# Side-chain chemistry at a nanobody interface with a SelT/SelW/SelH family protein

The binder covers two helical stretches and an adjoining loop of a SelT/SelW/SelH family protein from an unclassified Psychrilyobacter, a surface mixing leucines and threonines with charged residues. The binder is a nanobody, numbered sequentially along its chain.

Target sequence: MKPVLSIEFCISCGYEKRALTLMETFVRLYKNDVSSFNLIPSSGGAFEIKFEDLLIFSKRSEDRFPITEELLRTLDEKIRDKK

Starting nanobody: QVQLQESGGGSVQAGGSLKLSCAASGRSIRFLSIGWFRQAPGQDREFVATINLFGDTNYADSVKGRFTISRDNAKNTGYLQMNSLKPEDTAVYYCAAGDVRAGGDPDEWAYWGQGTQVTVSS

The two are predicted to dock like this:
């Protein structure tokens, strides 16, 4: 089964624009490689990105937003490993 | 980190053409947008053209139809083909690399080359 890619984001923090913009990039690159793209409303300053069960970026841990280029390099590797 | 180096600048008469190159090193530009900006003496850097990681392009009105931005990810290089050059195109041209969202504002771009001079004489 193709993997799931998700973004958990803090609704009350106003992170929806960031989440939607990042998700657009994910969809344009990986629409044929992923079974679903999930946007998950959350709290507590969350901006957490998962590929299947793997947390590939955590704002809670890093105390910053992800750098899109670095994130895409990581995802590209993970998607290749699933083939 | 990405280092950018422009080349291909020089002097040309009005109506002429030049092709600028932006060679990247350090890491691949595959997931980055490439932009070209220019700066005439005493002016702020002016947006010229962008191409994102998907190949979508955008141009300043003043160069639309005359300039073409392109990229070759295998060579890790961006390009700006400049045709029908005018004296008002005279400037230092800078290559930039940035996030997929980077656009006409220079502050949105993380990596910059050192610039290459383009001089267009009448």
């Amino acid at each position: 089964m193709k993997p799931v890619l998700s973004i958990e984001f803090c609704i009350s923090c106003g992170y929806e624009k960031r989440a939607l913009t990042l998700m657009e990039t994910f969809v344009r690159l990986y629409k044929n490689d992923v079974s679903s793209f999930n946007l998950i409303p959350s709290s507590g300053g969350a901006f957490e990105i998962k590929f299947e069960d793997l947390l590939i970026f955590s704002k809670r841990s890093e105390d910053r937003f992800p750098i899109t280029e670095e994130l895409l390099r990581t995802l590209d590797e993970k998607i290749r490993d699933k083939k | 980190q990405v280092q950018l180096q422009e080349s291909g600048g020089g002097s040309v008469q009005a109506g002429g053409s030049l092709k600028l190159s932006c060679a990247a090193s350090g890491r691949s530009i595959r997931f980055l947008s490439i932009g070209w900006f220019r700066q005439a003496p005493g002016q702020d850097r002016e947006f010229v053209a962008t191409i994102n990681l998907f190949g979508d392009t955008n141009y300043a009105d003043s160069v639309k139809g005359r300039f073409t931005i392109s990229r070759d990810n295998a060579k890790n290089t961006g390009y700006l083909q400049m045709n029908s050059l005018k004296p008002e195109d005279t400037a230092v041209y800078y290559c930039a690399a940035g996030d997929v969202r980077a656009g006409g504002d220079p502050d949105e771009w993380a990596y910059w080359g050192q610039g290459t001079q383009v001089t267009v004489s009448s």

All structures and effects come from computational prediction, and none has been confirmed by experiment. Each mutant is compared with the parent, the best design up to that point. Residues belong to the binder unless marked as the target's.

## 1. R30→K and V100→P

This pair is predicted to be neutral for binding. In CDR1, lysine keeps arginine's salt bridge with target D76 and is no longer close to the like-charged target R80. In CDR3, proline rests against target T68, which valine only grazes. Neither mutation is retained.

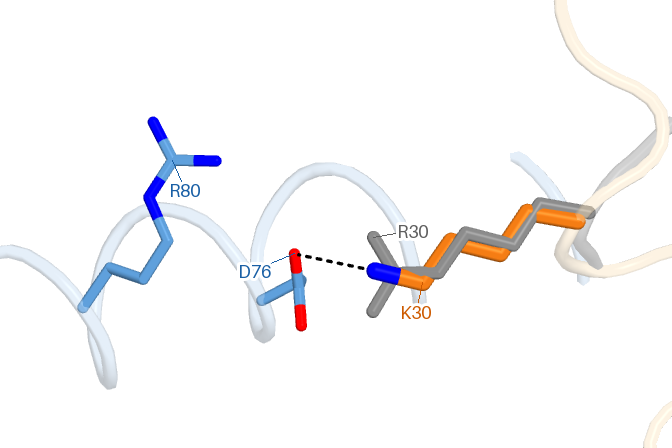
R30→K beside target D76 and R80, with the old side chain gray, the new one orange and target residues blue. Throughout, dashed lines are the polar contacts of just the one model drawn; the text goes by what most predictions agree on, which may be fewer bonds.

## 2. D56→E

The modelled grip on the target is tighter with D56→E, and this mutant becomes the parent. Both acids form a salt bridge from CDR2 to target R28. Glutamate's extra methylene may let the carboxylate reach the arginine in a more comfortable geometry.

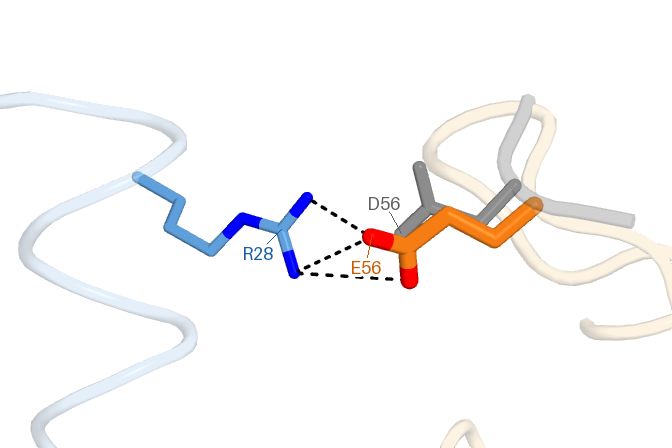
D56→E beside target R28.

## 3. S28→R, R30→W and F31→L

With these CDR1 mutations, the nanobody is expected to bind much less readily, and the parent stands. No reliable complex emerges. In the parent, the S28 backbone hydrogen-bonds to target R73, R30 pairs with target D76, and F31 lies across target L29, E69, L72, R73 and D76. Shrinking that central side chain could be costly, but the three effects cannot be separated.

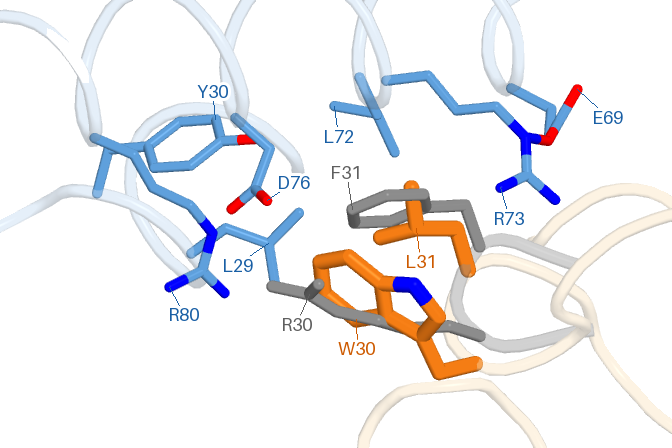
F31→L and R30→W among target L29, E69, L72, R73, D76 and R80.

## 4. S28→T and D99→L

The predicted effect is strongly unfavorable, and both mutations are dropped. The model cannot place this mutant with confidence. Threonine adds a branch where the backbone meets target R73, while leucine removes a CDR3 carboxylate at the edge of target T68. Either could be responsible.

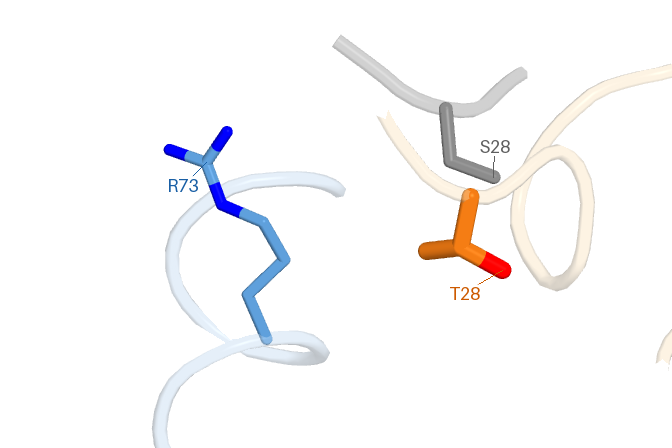
S28→T beside target R73.

## 5. R30→E, F31→Y and L32→F

This mutant's computed grip is about as tight as before, so the parent is kept. E30 gives up the salt bridge with target D76, as expected of an acid. Y31 hydrogen-bonds to that aspartate but loses target L29, and F32 meets target E69 as leucine does. Elsewhere, D99 gains a hydrogen bond to the target T68 backbone, while R27 and L53 lose packing. Gains and losses may cancel.

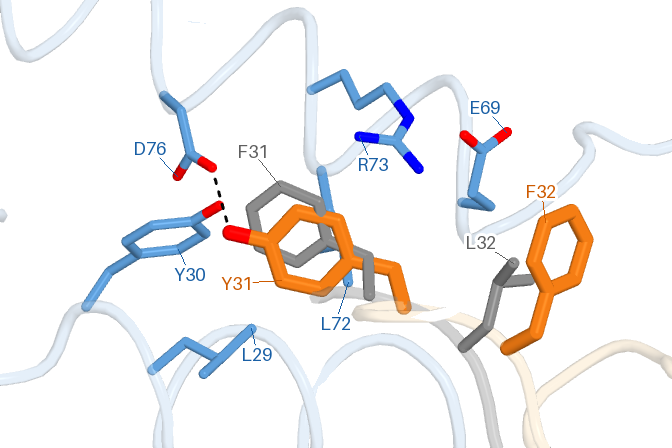
F31→Y and L32→F among target L29, E69, L72, R73 and D76.

## 6. R30→Y, L32→F and R101→D

The nanobody is now predicted to bind more readily, and all three mutations are carried forward. Y30 makes no lasting contact in place of the salt bridge with target D76, F32 stays against target E69, and D101 largely withdraws from target T21.

The new contacts belong to the unchanged D99, which packs against target T68 and hydrogen-bonds to the backbone of target T68 and E69. A better-seated CDR3 may explain the gain, though no single mutation can be credited.

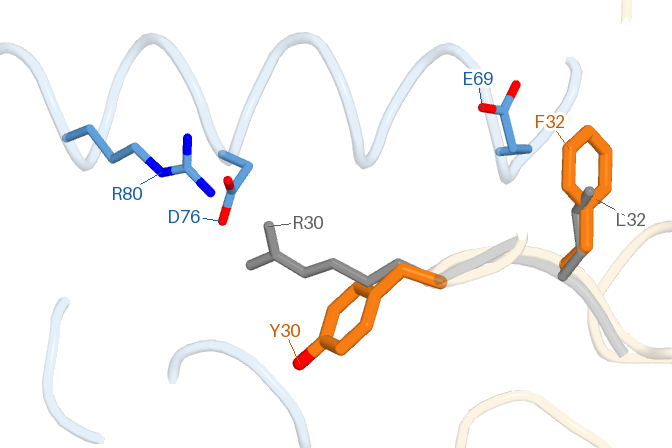
L32→F and R30→Y near target E69, D76 and R80.

## 7. E56→D

This reversion is computed to be unfavorable, and E56 stays. The salt bridge with target R28 survives, so its presence alone does not explain the difference. Agreement with mutant 2 supports the inference that side-chain reach matters here.

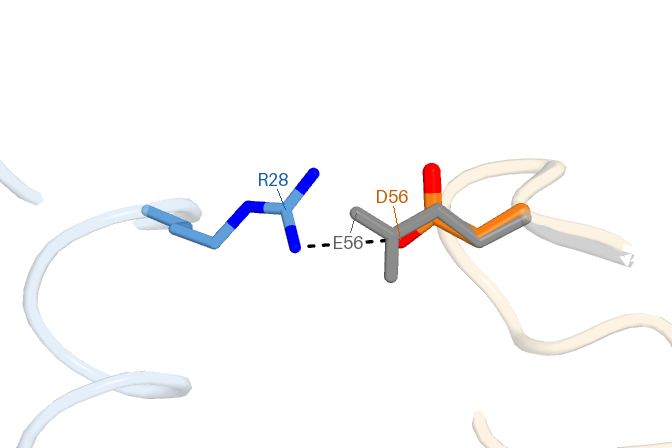
E56→D beside target R28.

## 8. D99→E

The predicted grip is essentially unchanged, and D99 is kept. Glutamate preserves the packing and backbone hydrogen bond at target T68, and trades the bond to the target E69 backbone for another to target T68. R27 and D101 also gain packing. This site appears to accept either acid.

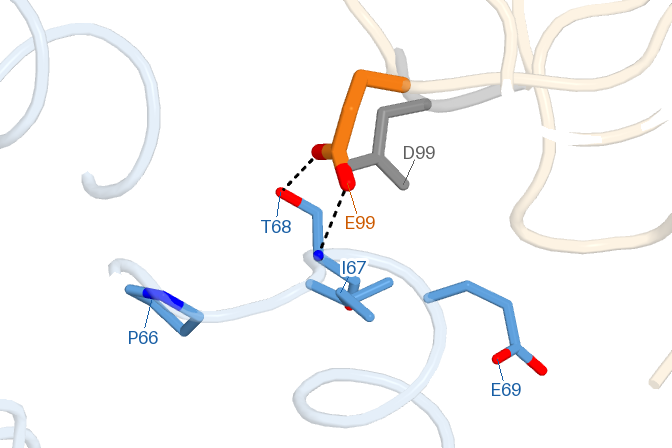
D99→E near target P66, I67, T68 and E69.

## 9. F32→R and D99→N

This mutant is expected to bind far less readily and is discarded. It has no dependable modelled position. Arginine might seem suited to target E69, but it replaces a ring that packs there, while asparagine removes the charge facing the backbone of target T68 and E69. Either loss could matter.

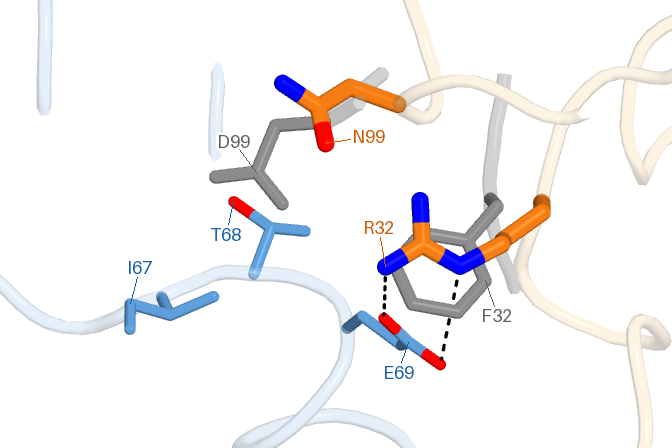
D99→N and F32→R near target I67, T68 and E69.

## 10. F31→R and L53→I

Together these mutations are predicted to be neutral, and the parent is unchanged. R31 keeps phenylalanine's packing against target L29 and L72, loses that against target E69 and R73, and forms a salt bridge with target D76. Arginine plausibly fits because its aliphatic stem can cover the leucines while its tip reaches the acid. Y30 also gains a hydrogen bond to target D76. In CDR2, I53 only brushes the target, much like leucine.

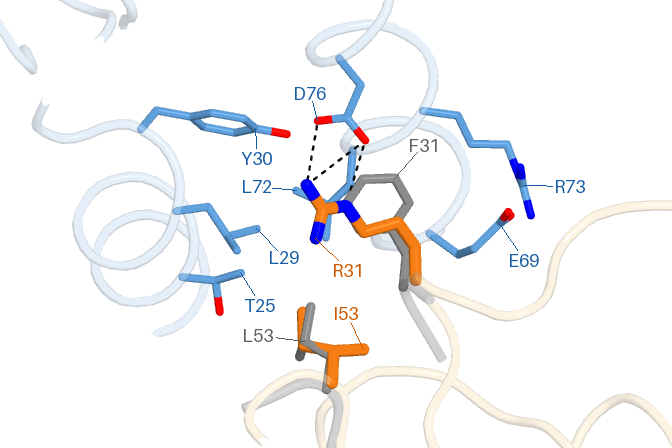
F31→R and L53→I among target T25, L29, E69, L72, R73 and D76.

## 11. R27→K, F31→R and L53→I

The modelled grip tightens, and this triple mutant becomes the parent. K27 keeps arginine's salt bridge with target E69 and still lies against the like-charged target R73. R31 bridges to target D76 and packs against target L29, L72 and R73, while I53 settles onto target L29. S28 and Y30 gain hydrogen bonds to target R73 and D76 respectively, and V100 gains packing against target T68.

Only R27→K distinguishes this mutant from mutant 10, so lysine supplies the advantage in this background. Its smaller charged group may fit more easily beside target R73.

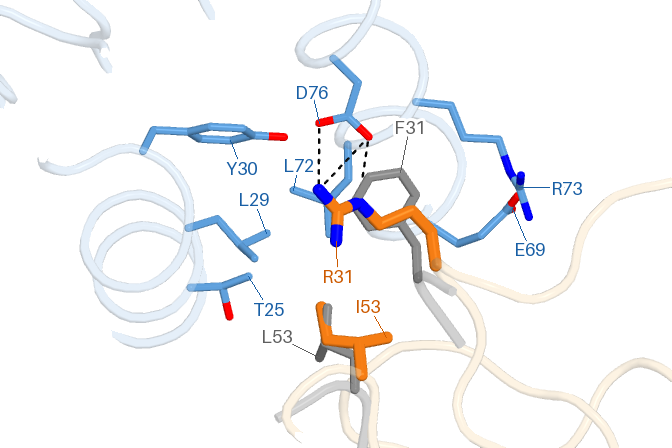
F31→R and L53→I with target T25, L29, E69, L72, R73 and D76.

## 12. S28→R, Y30→V and R31→W

The nanobody is computed to bind less readily, and these mutations are rejected. Positions 28 and 30 lose their hydrogen bonds to target R73 and D76. W31 packs broadly, but loses target L29 and cannot form the salt bridge with target D76. D99 also exchanges its bond to the target E69 backbone for one to target T68. Added bulk apparently does not compensate for the lost polar contacts.

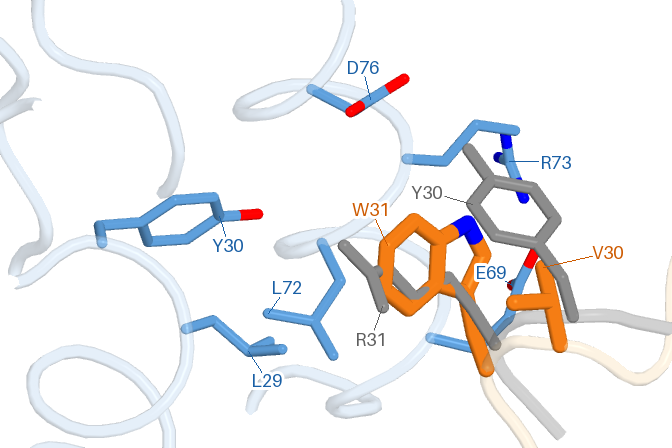
R31→W and Y30→V among target L29, E69, L72, R73 and D76.

## 13. Y30→K

The predicted effect is neutral, and Y30 remains. Lysine forms no steady contact to replace the hydrogen bond with target D76, and S28 loses one bond to target R73. Both bonds therefore seem dispensable, perhaps because R31 already engages the aspartate.

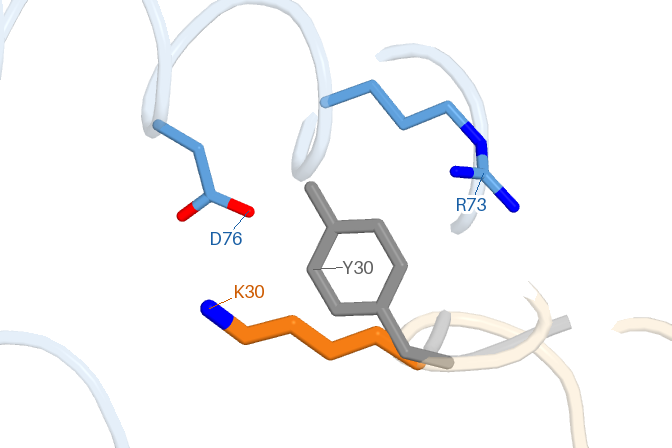
Y30→K near target R73 and D76.

## 14. Y30→L and F54→W

The expected grip is much looser, so the parent is retained. L30 cannot hydrogen-bond to target D76. In CDR2, W54 keeps phenylalanine's packing against target T25 and R28 but loses target L29, and R31 no longer packs against target R73. Since mutant 13 tolerates losing the tyrosine, a poor fit of the larger ring is the likelier cause, although neither mutation is tested alone.

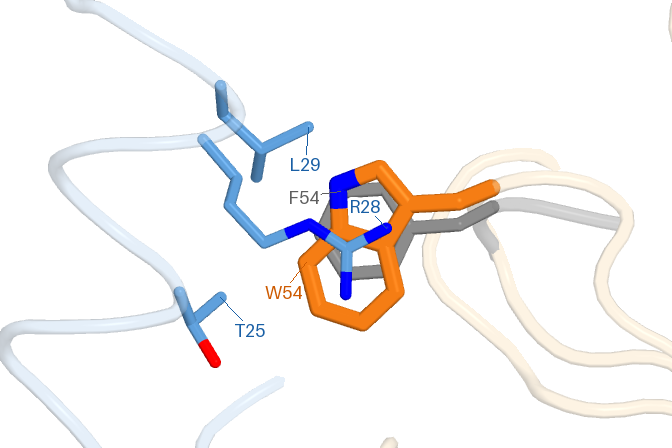
F54→W beside target T25, R28 and L29.

## 15. I34→L and A110→S

The nanobody is predicted to bind more readily, and both mutations enter the parent. Neither position 34 in CDR1 nor position 110 in CDR3 steadily touches the target, before or after. The contacts do not explain the gain, though an indirect effect on loop shape is possible.

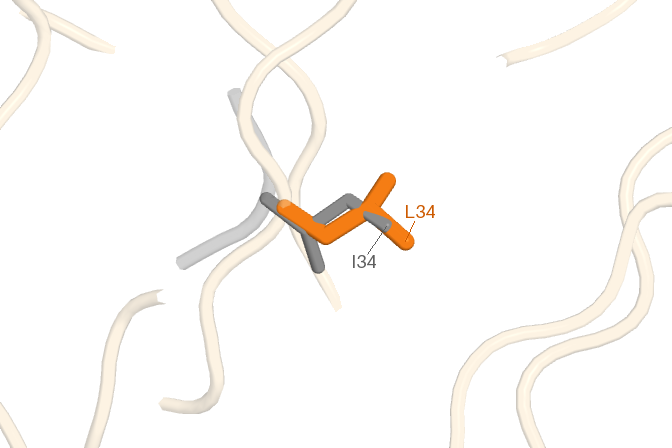
I34→L, with no target residue near enough to be drawn.

## 16. Y30→W and F32→Y

This pair is computed to be strongly unfavorable and is not kept. W30 only skims target D76, where tyrosine both packs and hydrogen-bonds, while Y32 meets target E69 as phenylalanine does. Given mutant 13, the lost bond hardly accounts for so large a drop. The bulkier indole or the added hydroxyl may be difficult to accommodate.

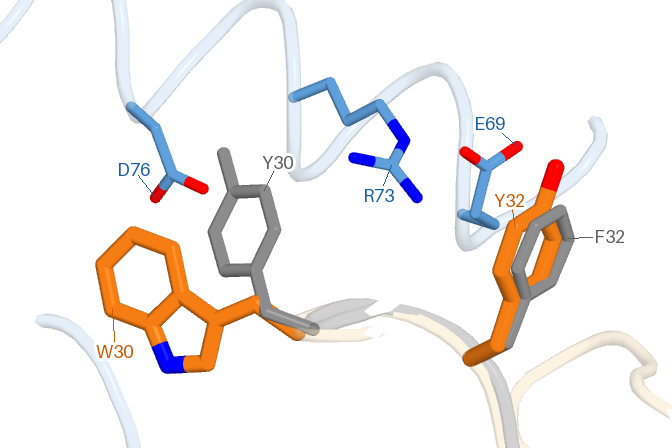
F32→Y and Y30→W near target E69, R73 and D76.

## 17. I29→L, I53→L and F54→V

The predicted grip is far looser, no credible complex is obtained, and the parent stands. I29 has no steady target contact, I53 packs against target L29, and F54 spans target T25, R28 and L29. Because earlier parents tolerate L53, suspicion falls mainly on valine, which is probably too short to replace the ring. A structural effect of I29→L remains possible.

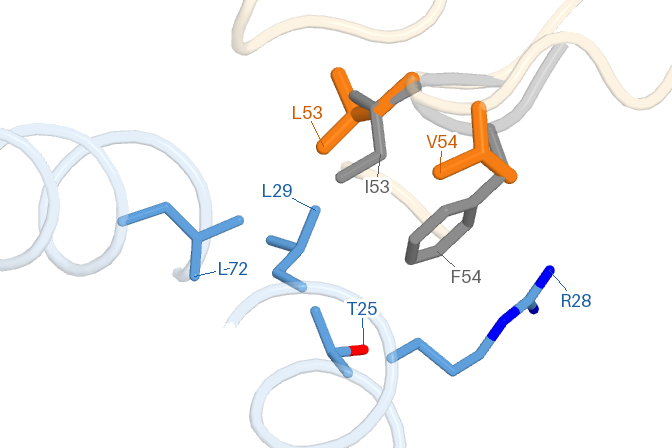
F54→V and I53→L, overlaid on the parent's pose, with target T25, R28, L29 and L72.

## What the target asks of a binder

The best design is mutant 15, which has a confidently modelled interface and is predicted to bind far better than the start. It carries R27→K, R30→Y, F31→R, L32→F, I34→L, L53→I, D56→E, R101→D and A110→S.

Final nanobody: QVQLQESGGGSVQAGGSLKLSCAASGKSIYRFSLGWFRQAPGQDREFVATINIFGETNYADSVKGRFTISRDNAKNTGYLQMNSLKPEDTAVYYCAAGDVDAGGDPDEWSYWGQGTQVTVSS

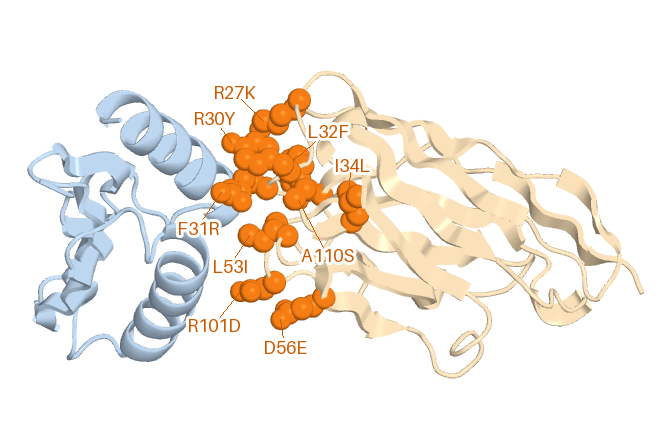
The final complex, with the target pale blue, the binder pale orange and side chains that differ from the start as orange spheres.

The predictions favor hydrophobic cover for target L29 and L72, surrounded by complementary charges. In CDR1, this means lysine at 27 for target E69, serine at 28 beside target R73, and phenylalanine at 32 against target E69. Position 31 needs a side chain that packs broadly, and arginine does so while also reaching target D76. In CDR2, I53 and F54 cover target L29, and glutamate outperforms aspartate at 56 opposite target R28. In CDR3, either acid at 99 engages the target T68 backbone, with V100 packing alongside.

The predictions discourage replacing S28 or F54, removing the charge at 99, placing tryptophan at 30 or 31, and putting arginine or tyrosine at 32. Each of these warnings rests on combined mutations, so it is less certain than the preferences isolated at positions 27 and 56.